User: This site poses a mixed problem. A greasy, partly aromatic face built from strands sits among loops rich in arginine, with a few acidic residues close by. A binder has to cover the greasy part, pair its charges sensibly, and still fit against loops that leave little room. The target is a DNA-binding protein from Nitrospirota, and the starting binder is a nanobody.

Target sequence: MTDNLKIRTAVIFAFFLLLSPFSSAYAESDIKEGYDENTEITIKGTVTEIIHVKRGPVILRVKTSGKSYTVVTAPHRYLSGEAITFNTDSLMEITGSKYFGRDGNLYIIGRQIKDLTTGKTIMLRDSSCKPLWRNHRMHDRRLP

Starting binder sequence: EVQLVESGGGLVQAGGSLRLSCVASGITSDALFGAWYRQPPGNERDWVATIVIGAIDYADSVKGRFTVSRDNAKNTLYLQMNSLEPEDTATYYCWDLLKRIWGQGTLVTVSS

Co-folded model of the target and the binder:
Amino acid sequence: MTDNLKIRTAVIFAFFLLLSPFSSAYAESDIKEGYDENTEITIKGTVTEIIHVKRGPVILRVKTSGKSYTVVTAPHRYLSGEAITFNTDSLMEITGSKYFGRDGNLYIIGRQIKDLTTGKTIMLRDSSCKPLWRNHRMHDRRLP
Amino acid sequence: EVQLVESGGGLVQAGGSLRLSCVASGITSDALFGAWYRQPPGNERDWVATIVIGAIDYADSVKGRFTVSRDNAKNTLYLQMNSLEPEDTATYYCWDLLKRIWGQGTLVTVSS
């Protein structure tokens, strides 16, 4: 029965991980592109600035009570394909992986954005926290 | 105060490989928000790749041949360029997306 094999595999797997940790860390980081589920938070705040990086992601500045976050959303081509736009002064609920930058700023790698002004929910990453623009199963692209 | 310095350029035969580095210096620098651009001789600066935490992307012309990566301990961005073509000849620059500063550039020449 597989139960005994699972127990022995878990022991061997744990020992193997202690011997080869660098390979696992690199592969996981590459797939999730820096997203860390253990740092996930949800914030509610107002969009104060939208930074359109040429050939890069759309970045939002979001102000909460006393804090400002720099939110990394998705590449322009993904957002355009999904007909997603952002507006300043929009109230948003953002779920994502929090990161403290060397520059002293707070960053969030966005997974889900609820635009509380329009009622629209925007998905940026799947249930495994992988970017949707790299997922083989893409969102519906029937756009106006 | 914040500076970006590219290195690793040089002369390489078509089909060859090079790895470029971009070292970010200064107390507040963060190489996590970078991009690579290139400027072919006599032409405008063209986007090559973006390496932003959570949002890596490539120009169509380099997909599958170029790979961006980073080393947080060294505050360094890399551009691995494989299967180089003469059309890849350019000065390569790194760019900090948030601080909006350019590096000084490193020249890559791909000979046929």
């Amino acid at each position: 029965m597989t139960d005994n094999l699972k127990i022995r595999t878990a022991v061997i797997f744990a020992f193997f991980l202690l011997l080869s940790p660098f390979s696992s860390a690199y592969a996981e980081s590459d797939i999730k592109e820096g997203y860390d589920e253990n740092t996930e938070i949800t914030i509610k705040g107002t969009v104060t600035e939208i930074i359109h990086v040429k050939r890069g992601p759309v970045i939002l500045r979001v102000k909460t009570s006393g804090k400002s976050y720099t939110v990394v959303t998705a590449p322009h081509r993904y957002l355009s394909g999904e007909a997603i736009t952002f507006n300043t002064d929009s109230l948003m609920e953002i779920t994502g992986s929090k990161y403290f930058g060397r520059d002293g700023n707070l960053y969030i790698i966005g997974r889900q954005i609820k635009d509380l002004t329009t009622g629209k929910t925007i998905m940026l990453r799947d249930s495994s926290c992988k970017p949707l623009w790299r997922n083989h199963r893409m969102h519906d692209r029937r756009l106006p | 105060e914040v500076q970006l310095v590219e290195s690793g350029g040089g002369l390489v035969q078509a089909g060859g490989s090079l790895r470029l580095s971009c070292v970010a210096s200064g107390i507040t620098s963060d190489a996590l928000f970078g991009a690579w651009y290139r400027q072919p001789p006599g032409n405008e600066r063209d986007w090559v790749a973006t390496i932003v935490i959570g949002a890596i992307d490539y120009a169509d012309s380099v997909k599958g041949r170029f790979t961006v990566s980073r080393d947080n301990a060294k505050n360094t961005l890399y551009l691995q360029m494989n299967s180089l073509e003469p059309e890849d000849t350019a000065t390569y620059y790194c760019w900090d997306l948030l601080k909006r500063i350019w590096g000084q550039g490193t020249l890559v020449t791909v000979s046929s």

How does the starting binder sit on the target?

Advisor: Everything here, poses and outcomes alike, is computed by a structure prediction model; no experiment has confirmed any of it. Numbering simply runs along each chain as shown.

In the starting model, the binder's CDR1 and CDR2 do most of the work. Binder L32, F33, V52 and I53 cover the target's V72, Y99, Y107 and I109. Around them, binder D57 forms a salt bridge with target R77, binder D30 bonds to the backbone of target R102, and binder G54 exchanges backbone hydrogen bonds with target E33. This design is the first incumbent.

User: Start in CDR1 with F33->W. Would this mutation leave the binder binding the target any differently from the incumbent?

Advisor: F33 rests its ring against the target's V72 and Y107. The prediction is no, essentially no differently, so the incumbent stays. W33 has no steady contact with the target, and the pose shifts. Meanwhile binder D30 gains a salt bridge with target R102. The larger indole may not fit where the phenyl ring sat, with the new charge pairing perhaps making up for it.

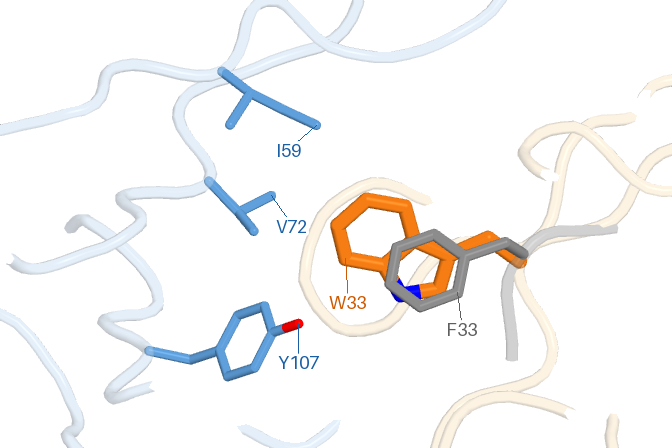
F33->W, with the old side chain gray, the new one orange and target residues I59, V72 and Y107 blue, the old binder laid onto the new pose. Throughout, dashed lines are the polar contacts of just the one model drawn; only those that persist from model to model count as bonds in the text.

User: Next is CDR2, with I56->M. How does the mutated binder compare with the incumbent?

Advisor: I56 lies against target E33, and its backbone hydrogen-bonds to E33 and R134. The mutant is predicted to bind comparably, so the incumbent stays. M56 reaches target E28 and S29 instead, and keeps the backbone bond to R134. That shared bond may matter more here than the side chain.

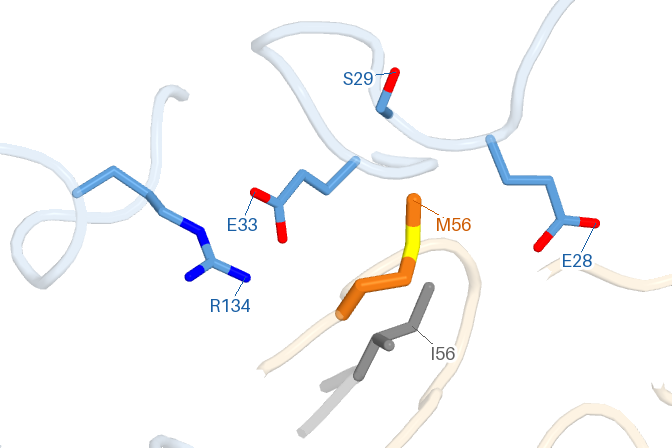
I56->M beside target residues E28, S29, E33 and R134.

User: What about a charge at the same place, I56->D? Would it disrupt binding?

Advisor: The starting point is the same: I56 against E33, with backbone bonds to E33 and R134. No, predicted binding looks undisturbed, and the incumbent stays. D56 loses the contacts with E33 but holds the backbone bond to R134. An acid gains little beside acidic E33, yet the model registers no real cost.

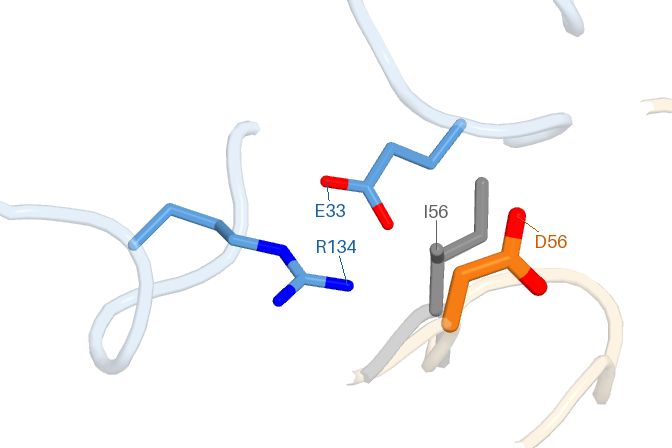
I56->D beside target residues E33 and R134.

User: And a polar but neutral side chain, I56->N? Does the binder bind any differently?

Advisor: Again, I56 is what touches E33 and R134 in the incumbent. Essentially no difference is predicted, and the incumbent stays. N56, too, keeps only the backbone bond to R134. Greasy, charged and polar side chains all come out level, which suggests that this side chain contributes little.

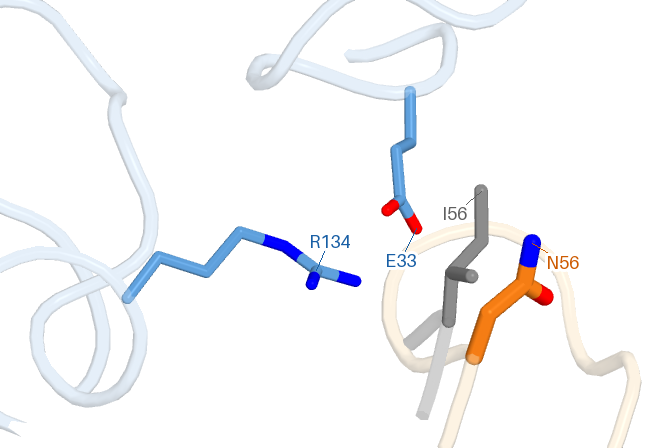
I56->N beside target residues E33 and R134.

User: Back to CDR1, with F33->V. How does this one compare with the incumbent?

Advisor: F33 covers V72 and Y107 on the target. With valine, the binder is predicted to bind comparably, and the incumbent stays. V33 is probably too short to reach that patch, as it makes no steady contact, while binder D30 now leans on target Y107. As with tryptophan, losing the phenylalanine's contacts carries no clear predicted penalty.

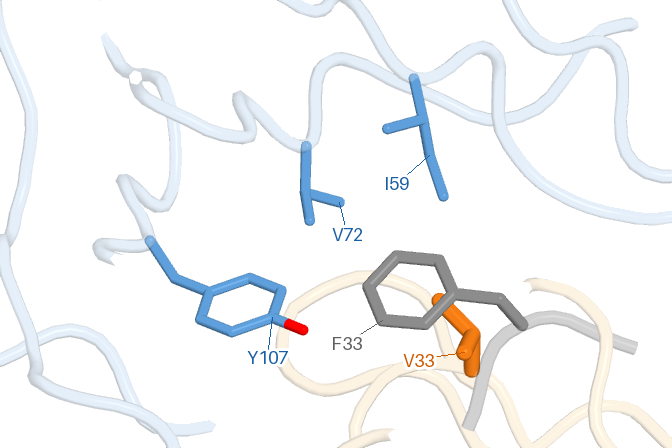
F33->V beside target residues I59, V72 and Y107.

User: V52->M puts a longer greasy side chain in CDR2. Would it disrupt binding?

Advisor: V52 sits against the target's P57 and V72. No, predicted binding looks undisturbed, and the incumbent stays. The pose shifts, though, and M52 only grazes P57. Binder F33 loses Y107 and binder G54 loses its backbone bonds with E33, while binder D30 gains a salt bridge with R102 and the backbone of binder S29 bonds to Y107. Gains and losses may roughly cancel.

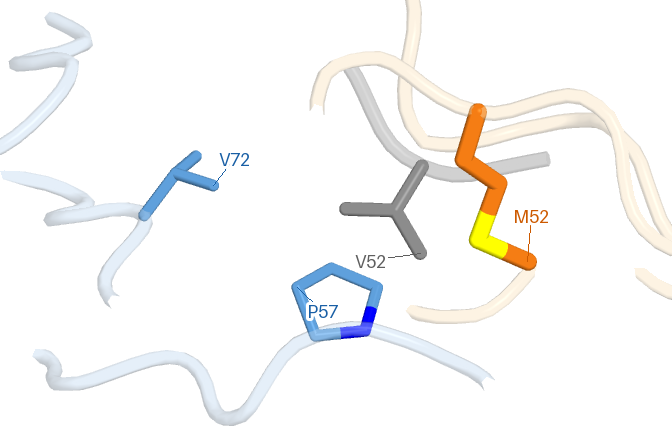
V52->M beside target residues P57 and V72.

User: I53->L keeps the size and the greasy character and changes only the branching. Does the binder bind any differently?

Advisor: I53 touches the target's Y99 and I109. Yes, more strongly, by prediction, so I53->L is carried forward and its design becomes the incumbent. In the shifted pose, L53 stays on I109, and binder D57 gains a salt bridge with target R134. There are losses as well: G54's backbone bonds with E33, and binder A55's contact with P57. The new charge pair may account for part of the gain.

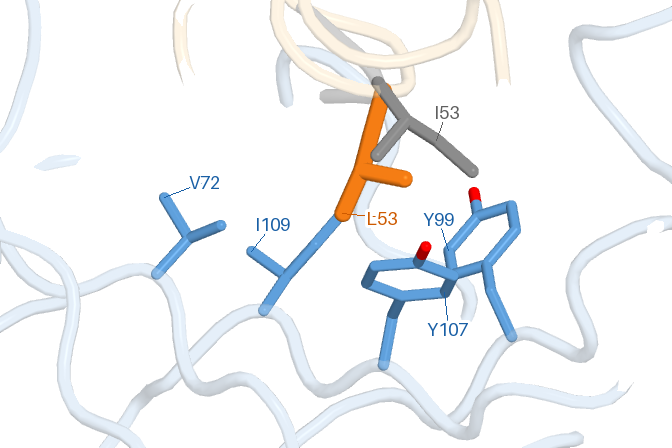
I53->L beside target residues V72, Y99, Y107 and I109, the old binder laid onto the new pose.

User: With L53 in place, try G54->Y. How does it compare with the new incumbent?

Advisor: In this incumbent, G54 lies only loosely near target E33 and G34. The tyrosine version is predicted to bind worse, so the incumbent stays. Y54 does make more contact, touching E33, G34 and Y99, but the pose shifts and binder D57 trades its salt bridge with R134 for one with R55. So large a side chain probably pushes the loop out of place.

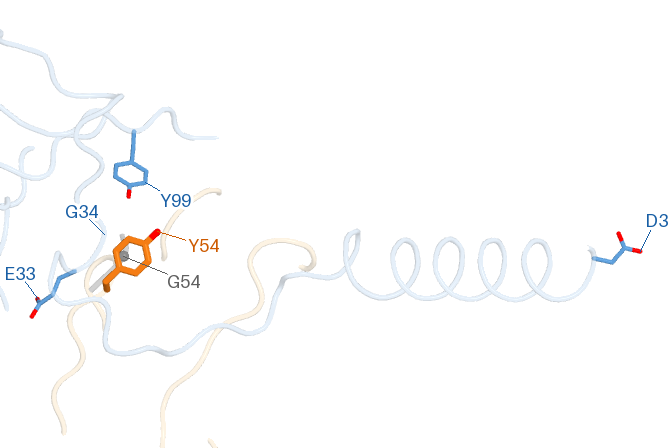
G54->Y beside target residues D3, E33, G34 and Y99.

User: Y58->F removes a single hydroxyl group at the end of CDR2. Would that disrupt binding?

Advisor: Y58 has no steady contact with the target. Yes, binding is predicted to be disrupted, and the incumbent stays. F58 makes no steady contact either. The pose shifts, but the contacts don't explain the loss.

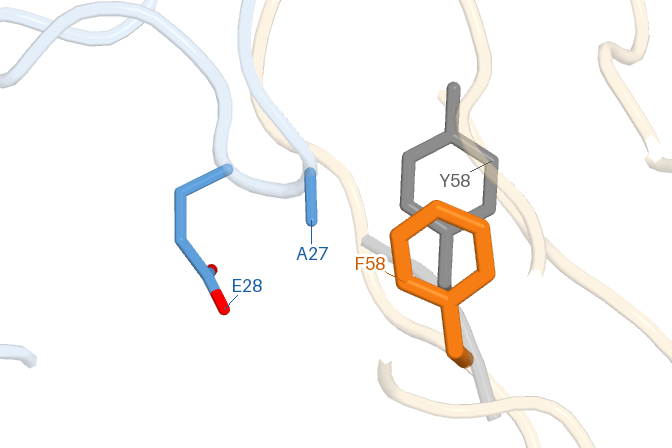
Y58->F near target residues A27 and E28.

User: Now the start of CDR1, with T28->G. Does the binder bind any differently?

Advisor: T28 comes only marginally close to target D103. Yes, more strongly, the model predicts, so T28->G joins I53->L in the incumbent. The backbone of G28 now hydrogen-bonds to D103, and binder D30 bonds to Y107, although the backbone of binder N72 loses its bond to R102. Having no side chain, glycine probably lets the backbone come closer.

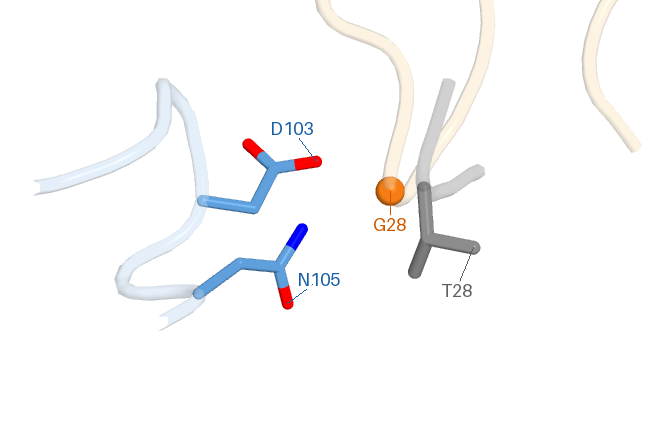
T28->G beside target residues D103 and N105.

User: L32->F would place an aromatic ring near the target's tyrosines. How does it compare with the incumbent?

Advisor: L32 sits against target Y107. The mutant is predicted to bind worse, and the incumbent stays. F32 finds no steady contact, and the shifted pose loses both the G28 bond to D103 and the D30 bond to Y107. The bulkier ring probably doesn't fit the space that leucine fills.

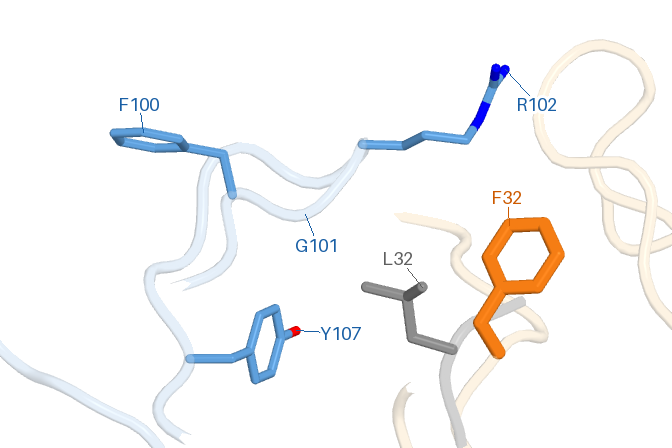
L32->F beside target residues F100, G101, R102 and Y107.

User: D57->S swaps a charged side chain for a small neutral one. Would it disrupt binding?

Advisor: D57 holds the salt bridge with target R134. Yes, predicted binding is badly disrupted, and the incumbent stays. S57 makes no steady contact, binder T50 loses its bond to the backbone of R55, and binder A55 comes away from E33. Serine carries no charge to pair with an arginine, which is the likeliest reason.

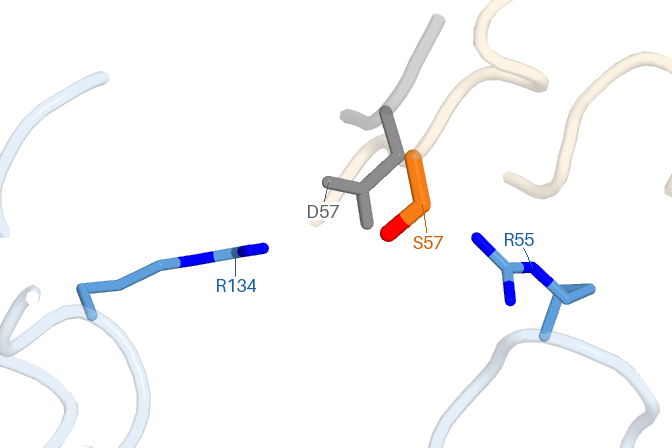
D57->S beside target residues R55 and R134.

User: D30->E keeps the charge and adds length. Does the binder bind any differently?

Advisor: D30 hydrogen-bonds to N105 and Y107 on the target. Yes, far more weakly, by prediction, and the incumbent stays. E30 bonds instead to the backbone of R102 and D103, with its negative charge close to that of D103. The pose shifts and the G28 bond to D103 goes. The extra length probably doesn't fit without moving the loop.

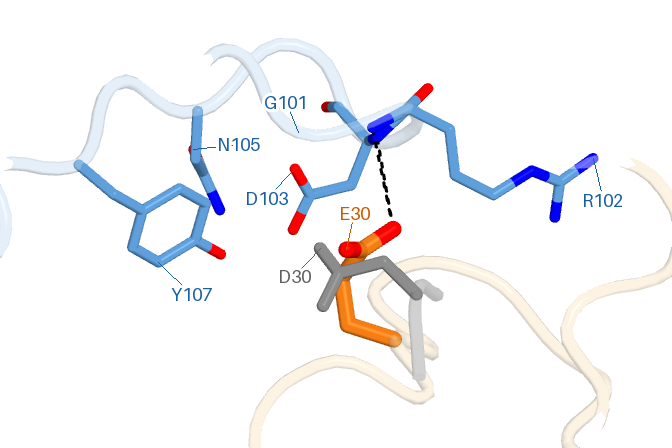
D30->E beside target residues G101, R102, D103, N105 and Y107.

User: A55->M lengthens a small greasy residue in CDR2. How does the result compare with the incumbent?

Advisor: A55 touches target E33. The methionine version is predicted to bind better, so A55->M is carried forward alongside I53->L and T28->G. M55 stretches over G56, P57 and P75, and the backbone of binder I56 bonds to R134. On the other side, D30 loses its bond to Y107 and sits near the like charge of D103. A long, flexible, greasy side chain likely suits this proline-lined surface better than a methyl group.

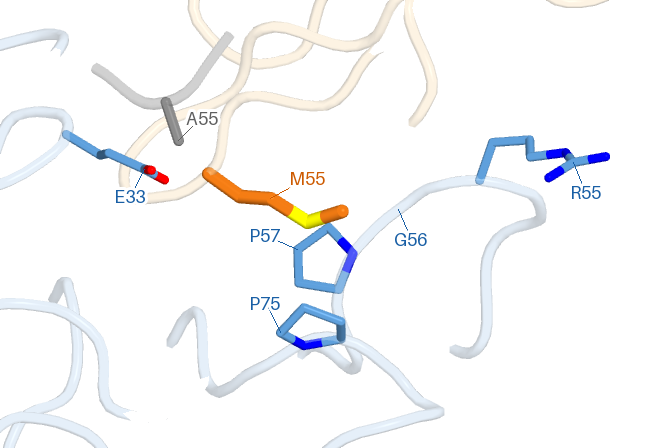
A55->M beside target residues E33, R55, G56, P57 and P75.

User: G54->A is the smallest possible step away from glycine. Would it disrupt binding?

Advisor: In this incumbent, G54 shares backbone hydrogen bonds with target E33, and its backbone also bonds to R125. Yes, binding is predicted to be disrupted, and the incumbent stays. A54 only skims E33 and G34, without those bonds. Even a methyl group may hold the two backbones apart.

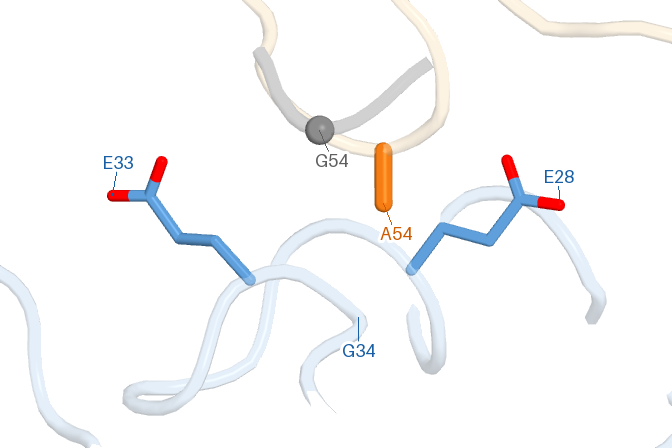
G54->A beside target residues E28, E33 and G34, the old binder laid onto the new pose.

User: Which design comes out on top, then?

Advisor: The one carrying I53->L, T28->G and A55->M. It is predicted to bind far better than the starting design, with a confidently modelled interface.

Final binder sequence: EVQLVESGGGLVQAGGSLRLSCVASGIGSDALFGAWYRQPPGNERDWVATIVLGMIDYADSVKGRFTVSRDNAKNTLYLQMNSLEPEDTATYYCWDLLKRIWGQGTLVTVSS

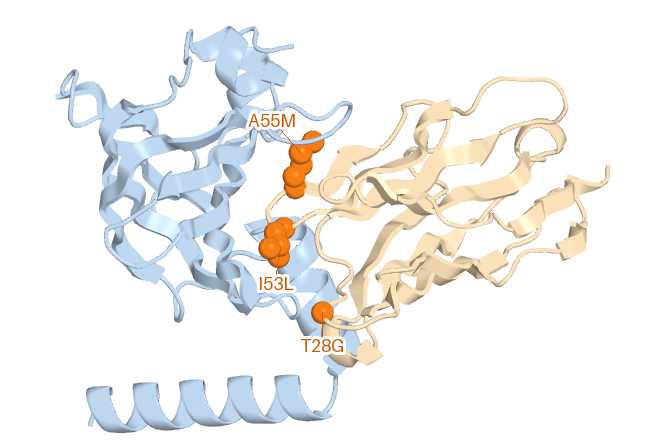
The whole final complex, target pale blue and binder pale orange, with the side chains that differ from the start shown as orange spheres.

User: What does this target want from a binder?

Advisor: The predictions favor a greasy center with closely fitted edges. Leucine is preferred at 53, over I109 and its tyrosine neighbors, and at 32, where phenylalanine does worse. At 55, a long greasy side chain that reaches P57 and P75 beats alanine.

Glycine is favored at 28, where the backbone can meet D103, and at 54, where both alanine and tyrosine cost binding. Avoid adding bulk at 54, even when it brings more contact.

Acids need care. Aspartate is strongly preferred to glutamate at 30, so length matters there as well as charge. At 57, aspartate is strongly preferred to serine, probably because it can pair with an arginine, though the final model shows no steady contact for it. Keep Y58 too, for reasons the contacts don't reveal.

Positions 33, 52 and 56 look tolerant of the changes tried, but those were judged only in the starting design, so their freedom in the final one is untested.